A phenylalanine, flanked by two valines, lay in a loop of the target, a DUF192 domain-containing protein from Haloarcula vallismortis. The sequence used may represent just one domain of that protein.

Target sequence: MTVTEERLVLQLPEERVVTEKAETFYEKLKGLRFRSSGKMFFDLGKVARTMVDTVFVYDDLYLYFLDEDMTVVERKCLPPNRFYTPETGYRFLLESFEDLNLEEGDEVNVELPGLSGFAVAQHG

The binder was a nanobody of 119 residues, with three variable loops, CDR1 to CDR3, on a supporting framework.

Starting sequence: EVQLVESGGGLVQPGGSLRLSCAASGRTSSILAVGWFRQAPGQEREFVALIIFTLGSTDYSDSAKGRFTISRDNAKNTVYLQMNSLKPEDTGVYFCAATLVGDDRGPYWGQGTQVTVSS

Predicted starting complex, target first:
Amino acid sequence: MTVTEERLVLQLPEERVVTEKAETFYEKLKGLRFRSSGKMFFDLGKVARTMVDTVFVYDDLYLYFLDEDMTVVERKCLPPNRFYTPETGYRFLLESFEDLNLEEGDEVNVELPGLSGFAVAQHG
Amino acid sequence: EVQLVESGGGLVQPGGSLRLSCAASGRTSSILAVGWFRQAPGQEREFVALIIFTLGSTDYSDSAKGRFTISRDNAKNTVYLQMNSLKPEDTGVYFCAATLVGDDRGPYWGQGTQVTVSS
Repeated sequence: MTVTEERLVLQLPEERVVTEKAETFYEKLKGLRFRSSGKMFFDLGKVARTMVDTVFVYDDLYLYFLDEDMTVVERKCLPPNRFYTPETGYRFLLESFEDLNLEEGDEVNVELPGLSGFAVAQHG
Repeated sequence: EVQLVESGGGLVQPGGSLRLSCAASGRTSSILAVGWFRQAPGQEREFVALIIFTLGSTDYSDSAKGRFTISRDNAKNTVYLQMNSLKPEDTGVYFCAATLVGDDRGPYWGQGTQVTVSS
């Protein structure tokens, strides 16, 4: 149910990744709890310094905090069962059990459906 | 380590109420959060309610909102799930799970208690 209809393709500086998207309040609260693999994308709807946590998360989790332009403003790796309030306000959060090698200042873009083969959107 | 024992399940008519208990023993001072989950035959275990001890915050699945209340009694090391307006689709085995501050091993699960809402 959540696999096909709640996915996004994100263009990172050097690769494309597929992530789940949390849309409902409940999906946003559940996130990646009870898991040890996968990626999840969150839209807070406004810029804030909202606290995040890894309660019931089963492995270290990489957190990429994005501003309204989807530029990385902070990154953090949290072990399970921790809380963290980012130092910088953010609007979007990308969580991943894998290190995506994003650094502050990197841009992330949502790819439109049907544009995946468009070479101009790629960059090295 | 933490051990959890659920109780309070049973047979109830639609519209009725039950209160489930999750009694914790062992390293209870380290508990970060407790959640309730349920599993109907042939289905995966699904989230029902969560309480985070350090924040006092709670949350519920869409199906539980407005009908179920999770609460904690610190003195008794017990978490409750008050279930009101029960429906046949609430039937299943209810499990509590806990995770500990600074412990990255998986959650500690209870053995479960059966709830049956018969029409």

All structures and effects on binding described here were computed, and none was measured in a laboratory. Residues were numbered sequentially along each chain, without an antibody numbering scheme. Each variant was built from and compared with the baseline, the best design up to that point. The first baseline was the starting design, which could not be placed reliably on the target.

The first variant changed the binder's glycine 106 to glutamine, in CDR3, where no contacts could be assigned. Predicted binding was unchanged relative to the baseline. The added polar side chain left the placement uncertain, and the edit was not kept.

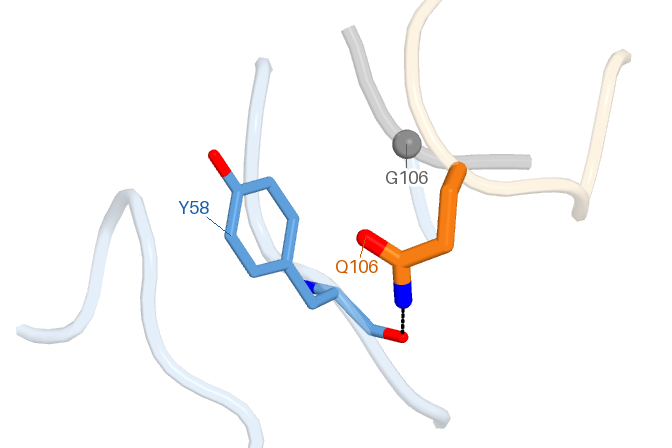
Glycine 106 to glutamine near target Tyr58, with the old side chain in gray, the new one in orange and target residues in blue. Each close-up shows one of several predicted models, with close polar atoms joined by dashes; the text counts only contacts that most of the models share.

The next variant combined leucine 100 to isoleucine with glycine 106 to alanine, both in CDR3 and neither with known partners. The modelled interface was likely as good as the baseline's. These small nonpolar edits produced no dependable pose and were set aside.

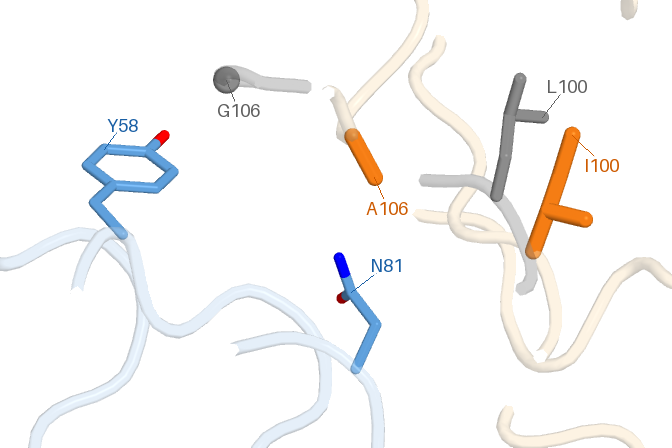
Leucine 100 to isoleucine and glycine 106 to alanine, with target Tyr58 and Asn81.

In CDR1, a variant changed leucine 32 to phenylalanine, again with no established contacts to go on. Predicted binding dropped. The ring may have been too bulky, but without a reliable pose the cause could not be traced.

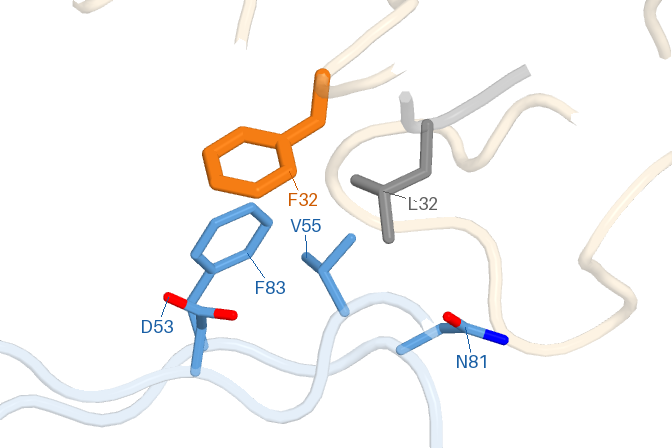
Leucine 32 to phenylalanine, with target Asp53, Val55, Asn81 and Phe83.

In CDR2, a variant changed leucine 50 to tryptophan, at a position whose partners were also unknown. Predicted affinity was similar to the baseline's. The larger side chain did not settle the binder on the target, and leucine stayed.

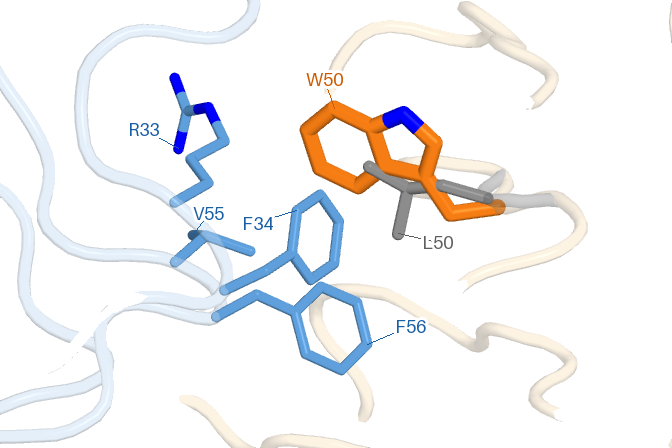
Leucine 50 to tryptophan near target Arg33, Phe34, Val55 and Phe56, with the old binder overlaid on the new pose.

Glycine 35 to asparagine in CDR1 came together with threonine 99 to phenylalanine in CDR3. Neither original residue had assignable contacts. Binding was predicted to weaken relative to the baseline. Both edits added volume, but the pose remained uncertain and neither could be singled out.

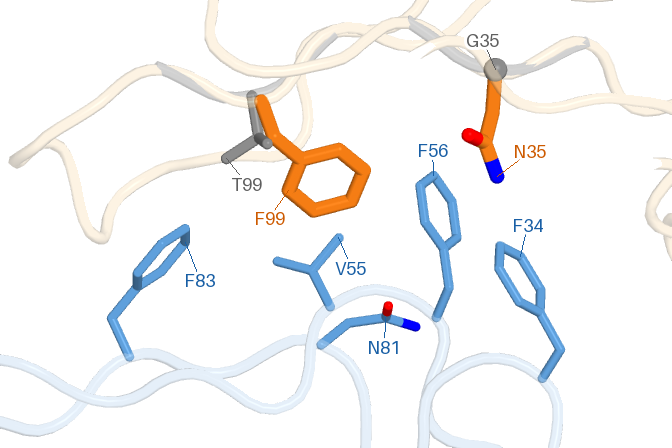
Glycine 35 to asparagine and threonine 99 to phenylalanine near target Phe34, Val55, Phe56, Asn81 and Phe83, with the old binder overlaid on the new pose.

Another variant changed glycine 102 to glutamate, in CDR3, where the glycine had no established partner. The modelled interface was likely better than the baseline's. The binder now had a credible pose, with Glu102 lying against the target's Arg82. An acidic residue is a natural neighbor for arginine, although no salt bridge appeared here, and replacing a flexible glycine may also have steadied the loop. This variant became the baseline.

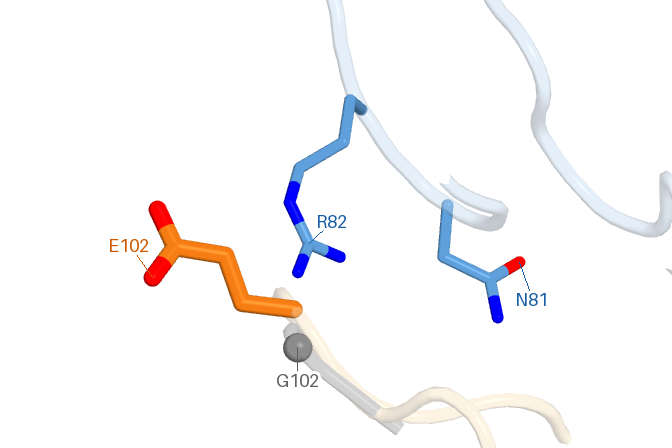
Glycine 102 to glutamate, with target Asn81 and Arg82.

The following variant changed leucine 55 to phenylalanine, in CDR2. The leucine had rested on the target's Met51 and Phe83. Predicted binding stayed level. The ring met the same two partners, and the binder's Thr54 also reached Phe83. This greasy patch apparently accepted either hydrophobic side chain, and leucine was retained.

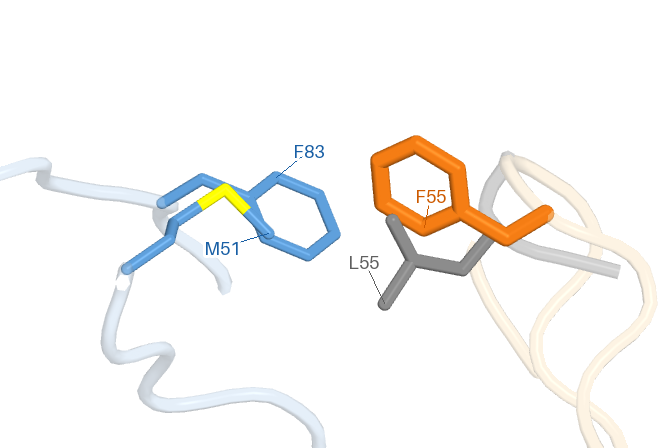
Leucine 55 to phenylalanine, with target Met51 and Phe83.

Further along CDR2, a variant changed aspartate 59 to isoleucine. The aspartate had lain against Leu29, in a helix of the target. Predicted affinity was higher than the baseline's. Isoleucine kept that contact and added the target's Tyr26 and Arg33. A carboxylate pays a price for shedding water beside a leucine, so a nonpolar side chain probably suited this surface better. The edit joined Glu102 in the baseline.

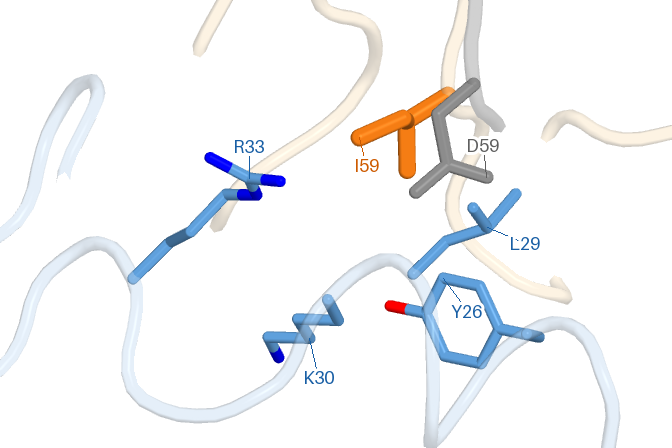
Aspartate 59 to isoleucine, with target Tyr26, Leu29, Lys30 and Arg33.

One variant paired isoleucine 52 to tyrosine with leucine 55 to tyrosine, both in CDR2. In the baseline, Ile52 touched the target's Val55, and Leu55 touched its Phe83. Predicted binding weakened sharply. Tyr52 formed hydrogen bonds to the target's Arg33 and Asp53 and lay against Asp53, Val55 and Phe83, while Tyr55 met Met51 in place of Phe83. Additional contacts thus did not guarantee a better design. The earlier tolerance of a ring at position 55 cast some suspicion on Tyr52, but the two edits were not separated.

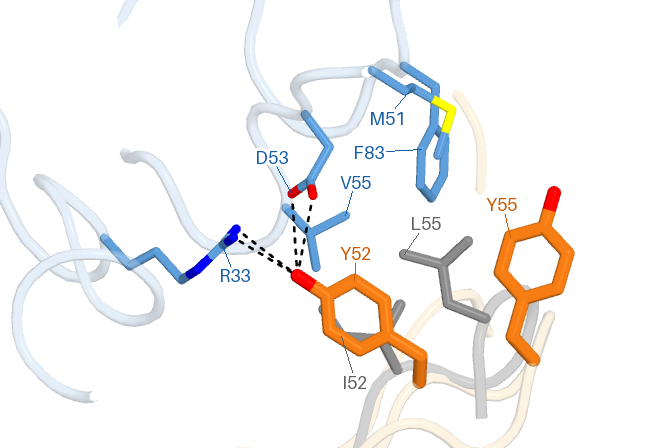
Isoleucine 52 to tyrosine and leucine 55 to tyrosine, with target Arg33, Met51, Asp53, Val55 and Phe83.

Back in CDR3, a variant changed aspartate 103 to isoleucine. The aspartate had made a backbone hydrogen bond with the target's Asn81. The modelled interface was likely worse than the baseline's. Isoleucine only grazed the target's Pro80 and Asn81, the hydrogen bond disappeared, and the binder's framework Phe37 lost touch with target Phe56. A branched, nonpolar residue may have disturbed the loop shape that the bond required.

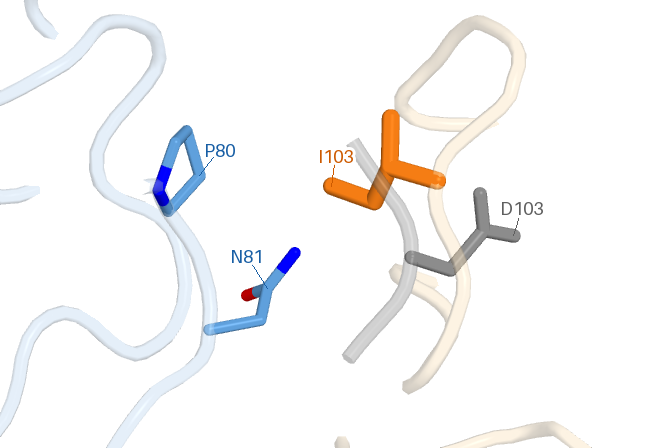
Aspartate 103 to isoleucine, with target Pro80 and Asn81.

Glycine 35 to lysine was then combined with isoleucine 52 to glycine. The binder's Gly35 had just brushed target Phe56, and its Ile52 had rested on target Val55. Predicted binding dropped steeply, and the binder could no longer be placed reliably. Putting a long, charged side chain beside an aromatic ring could have caused this, as could removing a hydrophobic contact.

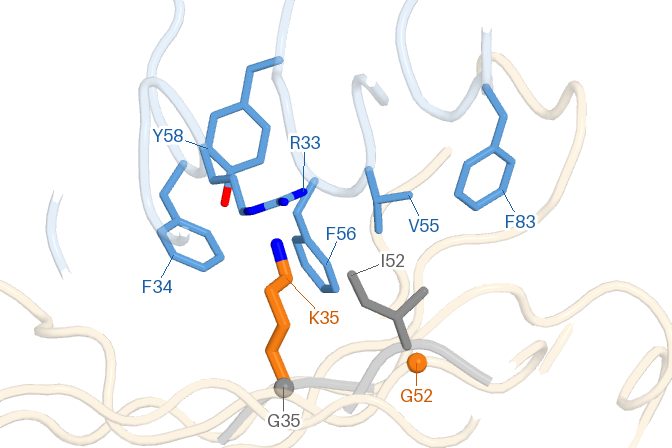
Glycine 35 to lysine and isoleucine 52 to glycine near target Arg33, Phe34, Val55, Phe56, Tyr58 and Phe83, with the variant overlaid on the baseline's pose.

Another variant changed isoleucine 59 to methionine, where the isoleucine had touched the target's Tyr26, Leu29 and Arg33. Predicted affinity was similar to the baseline's. Methionine held on to Leu29 and Arg33 but lost Tyr26, which suggested that nonpolar character mattered more here than exact shape. Isoleucine stayed.

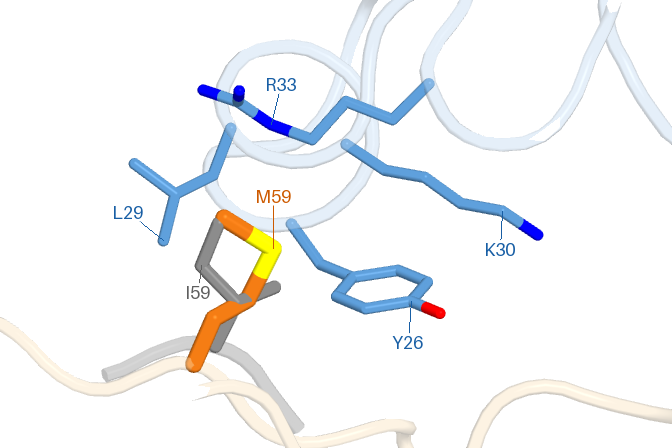
Isoleucine 59 to methionine, with target Tyr26, Leu29, Lys30 and Arg33.

A variant then changed isoleucine 52 to arginine, editing only the residue that rested on target Val55. Binding was predicted to weaken relative to the baseline. Arginine still touched Val55 and formed a salt bridge with the target's Asp53, but it also sat close to the positive charge of target Arg33. Repulsion and the loss of a compact hydrophobic fit may have outweighed the salt bridge.

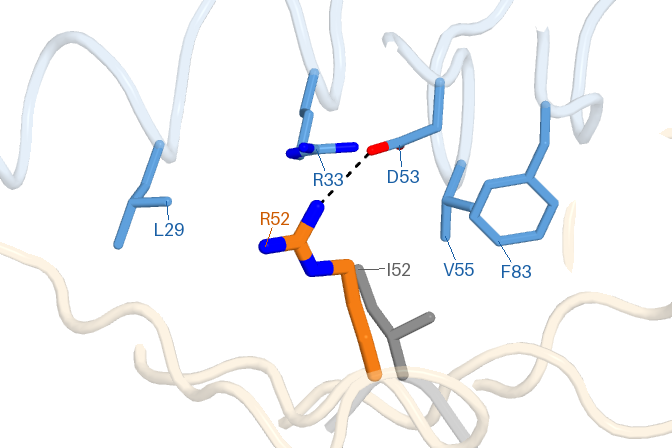
Isoleucine 52 to arginine, with target Leu29, Arg33, Asp53, Val55 and Phe83.

In CDR1, a variant changed leucine 32 to glutamate. The leucine had nestled among the target's Val55, Asn81 and Phe83. The modelled interface was likely worse than the baseline's. Glutamate kept all three partners, and the binder's Thr54 gained a contact with Phe83, so the contacts alone did not explain the result. Placing a charge against valine and phenylalanine was a plausible cost.

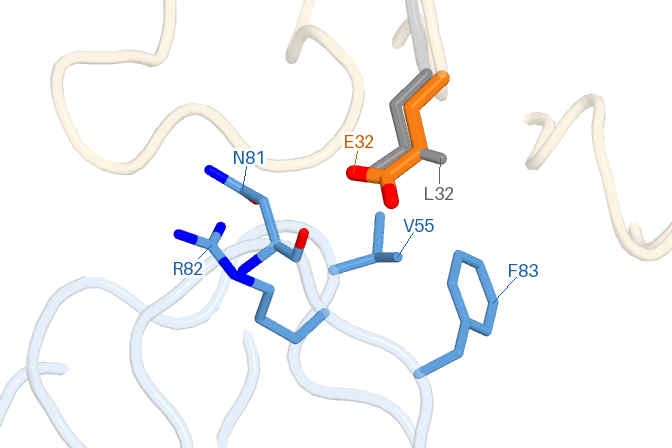
Leucine 32 to glutamate, with target Val55, Asn81, Arg82 and Phe83.

Glycine 35 to alanine in CDR1 was paired with aspartate 103 to serine in CDR3. The glycine had only skimmed target Phe56, and the aspartate had made its backbone hydrogen bond with target Asn81. Predicted binding rose. Ala35 now pressed against the target's Phe34 and Phe56, and Ser103 preserved the hydrogen bond. The methyl group may have filled a small gap between the rings, while serine seemed to suit the loop, but neither edit was tested alone. The binder's Phe37 lost its contact with Phe56, as it had with Ile103, so that loss was probably not decisive. Both edits entered the baseline.

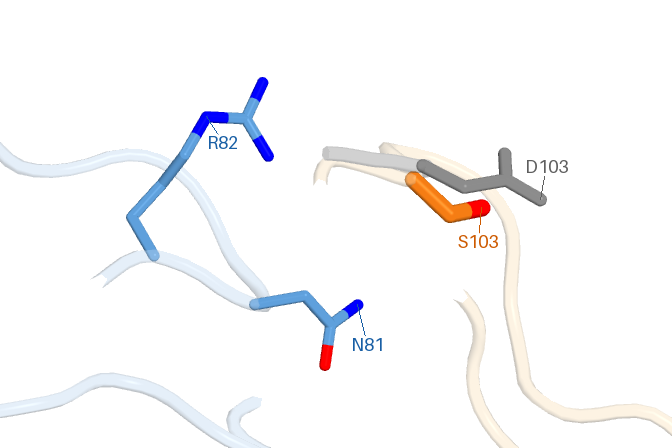
Aspartate 103 to serine, one of this variant's two edits, with target Asn81 and Arg82.

The next variant changed leucine 32 to lysine, where the leucine still touched the target's Val55, Asn81 and Phe83. Predicted affinity was much lower than the baseline's. Lysine lay against Val55 and Phe83 and formed a hydrogen bond to the backbone of Asn81. However, the binder's Glu102 lost its backbone hydrogen bonds with Asn81 and Arg82, and its Ala35 lost contact with target Phe34. A charge again seemed ill suited to this spot, and here it apparently unsettled CDR3 as well.

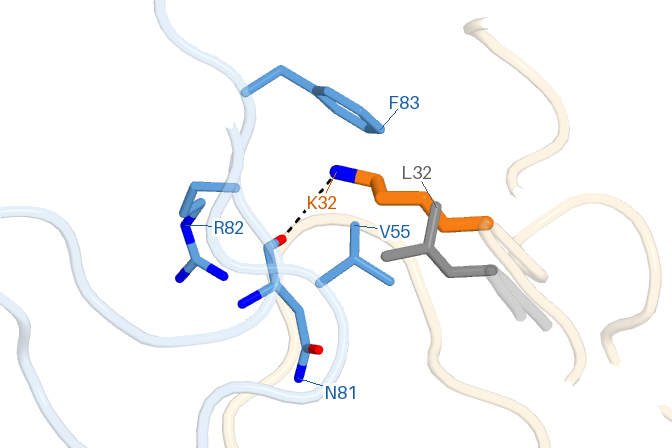
Leucine 32 to lysine, with target Val55, Asn81, Arg82 and Phe83.

Alanine 33 to leucine in CDR1 came with isoleucine 52 to tryptophan in CDR2. The alanine had touched target Phe56, and the isoleucine target Val55. Predicted binding weakened greatly, and the pose shifted. Leu33 met Val55 and Phe56, while Trp52 lay against the target's Leu29 and Arg33. The binder's Ile59 gained Lys30 and its Thr99 gained Val55, but its Leu32 lost Asn81 and its Leu55 lost both Met51 and Phe83. Either enlarged side chain, or both, may have pushed the binder out of position.

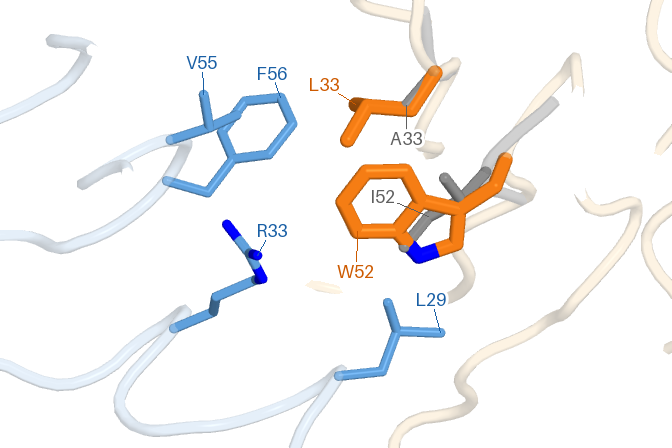
Alanine 33 to leucine and isoleucine 52 to tryptophan near target Leu29, Arg33, Val55 and Phe56, with the old binder overlaid on the new pose.

A further variant changed leucine 32 to threonine, at the contact with the target's Val55, Asn81 and Phe83. The modelled interface was likely worse than the baseline's. The shorter side chain made only faint contact with Phe83 and missed the other two. Since a ring and both charges had also fared worse, the position appeared to call for leucine's size as well as its hydrophobicity.

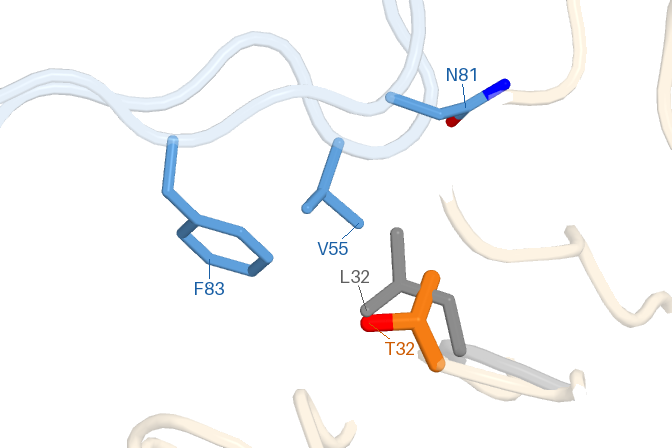
Leucine 32 to threonine, with target Val55, Asn81 and Phe83.

The best design overall carried glycine 35 to alanine, aspartate 59 to isoleucine, glycine 102 to glutamate and aspartate 103 to serine. Its predicted binding was far better than that of the starting design, although confidence in the modelled interface was only moderate.

Final sequence: EVQLVESGGGLVQPGGSLRLSCAASGRTSSILAVAWFRQAPGQEREFVALIIFTLGSTIYSDSAKGRFTISRDNAKNTVYLQMNSLKPEDTGVYFCAATLVESDRGPYWGQGTQVTVSS

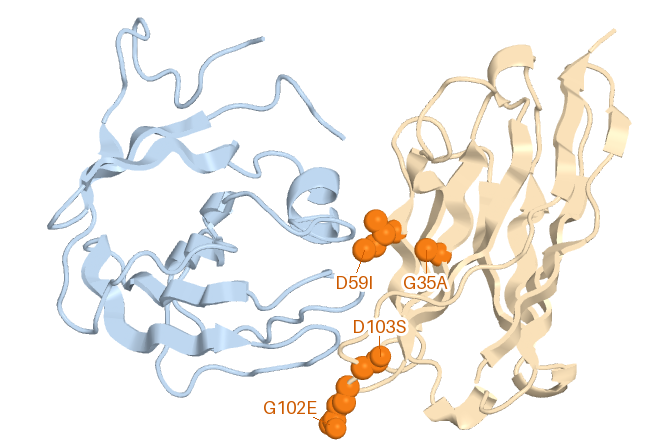
The final complex, with the target in pale blue, the binder in pale orange and side chains that differ from the start as orange spheres.

The predictions favored a close hydrophobic fit around the target's Phe56, which was surrounded by the binder's Ala33, Ala35, Leu50, Ala97, Thr99 and Pro107. The binder's Ala35 and framework Phe37 and Phe47 covered target Phe34. Nearby, the predictions favored leucine at binder position 32 against Val55 and Phe83, and isoleucine at 52 against Val55. There was more latitude at position 55, where leucine or phenylalanine served against Met51 and Phe83, and at 59, where isoleucine or methionine served against Leu29.

The polar part of the modelled interface centered on the target's Asn81 and Arg82. The binder's Thr99 hydrogen-bonded to Asn81, Glu102 made backbone hydrogen bonds with both residues, and Asp104 formed a salt bridge with Arg82. Glutamate was favored over glycine at 102, and a small polar residue over isoleucine at 103. The predictions disfavored charged, aromatic or shorter replacements at 32 and arginine at 52. They also argued against side chains larger than alanine at 33 or 35 and rings at 52, though that evidence came only from paired edits.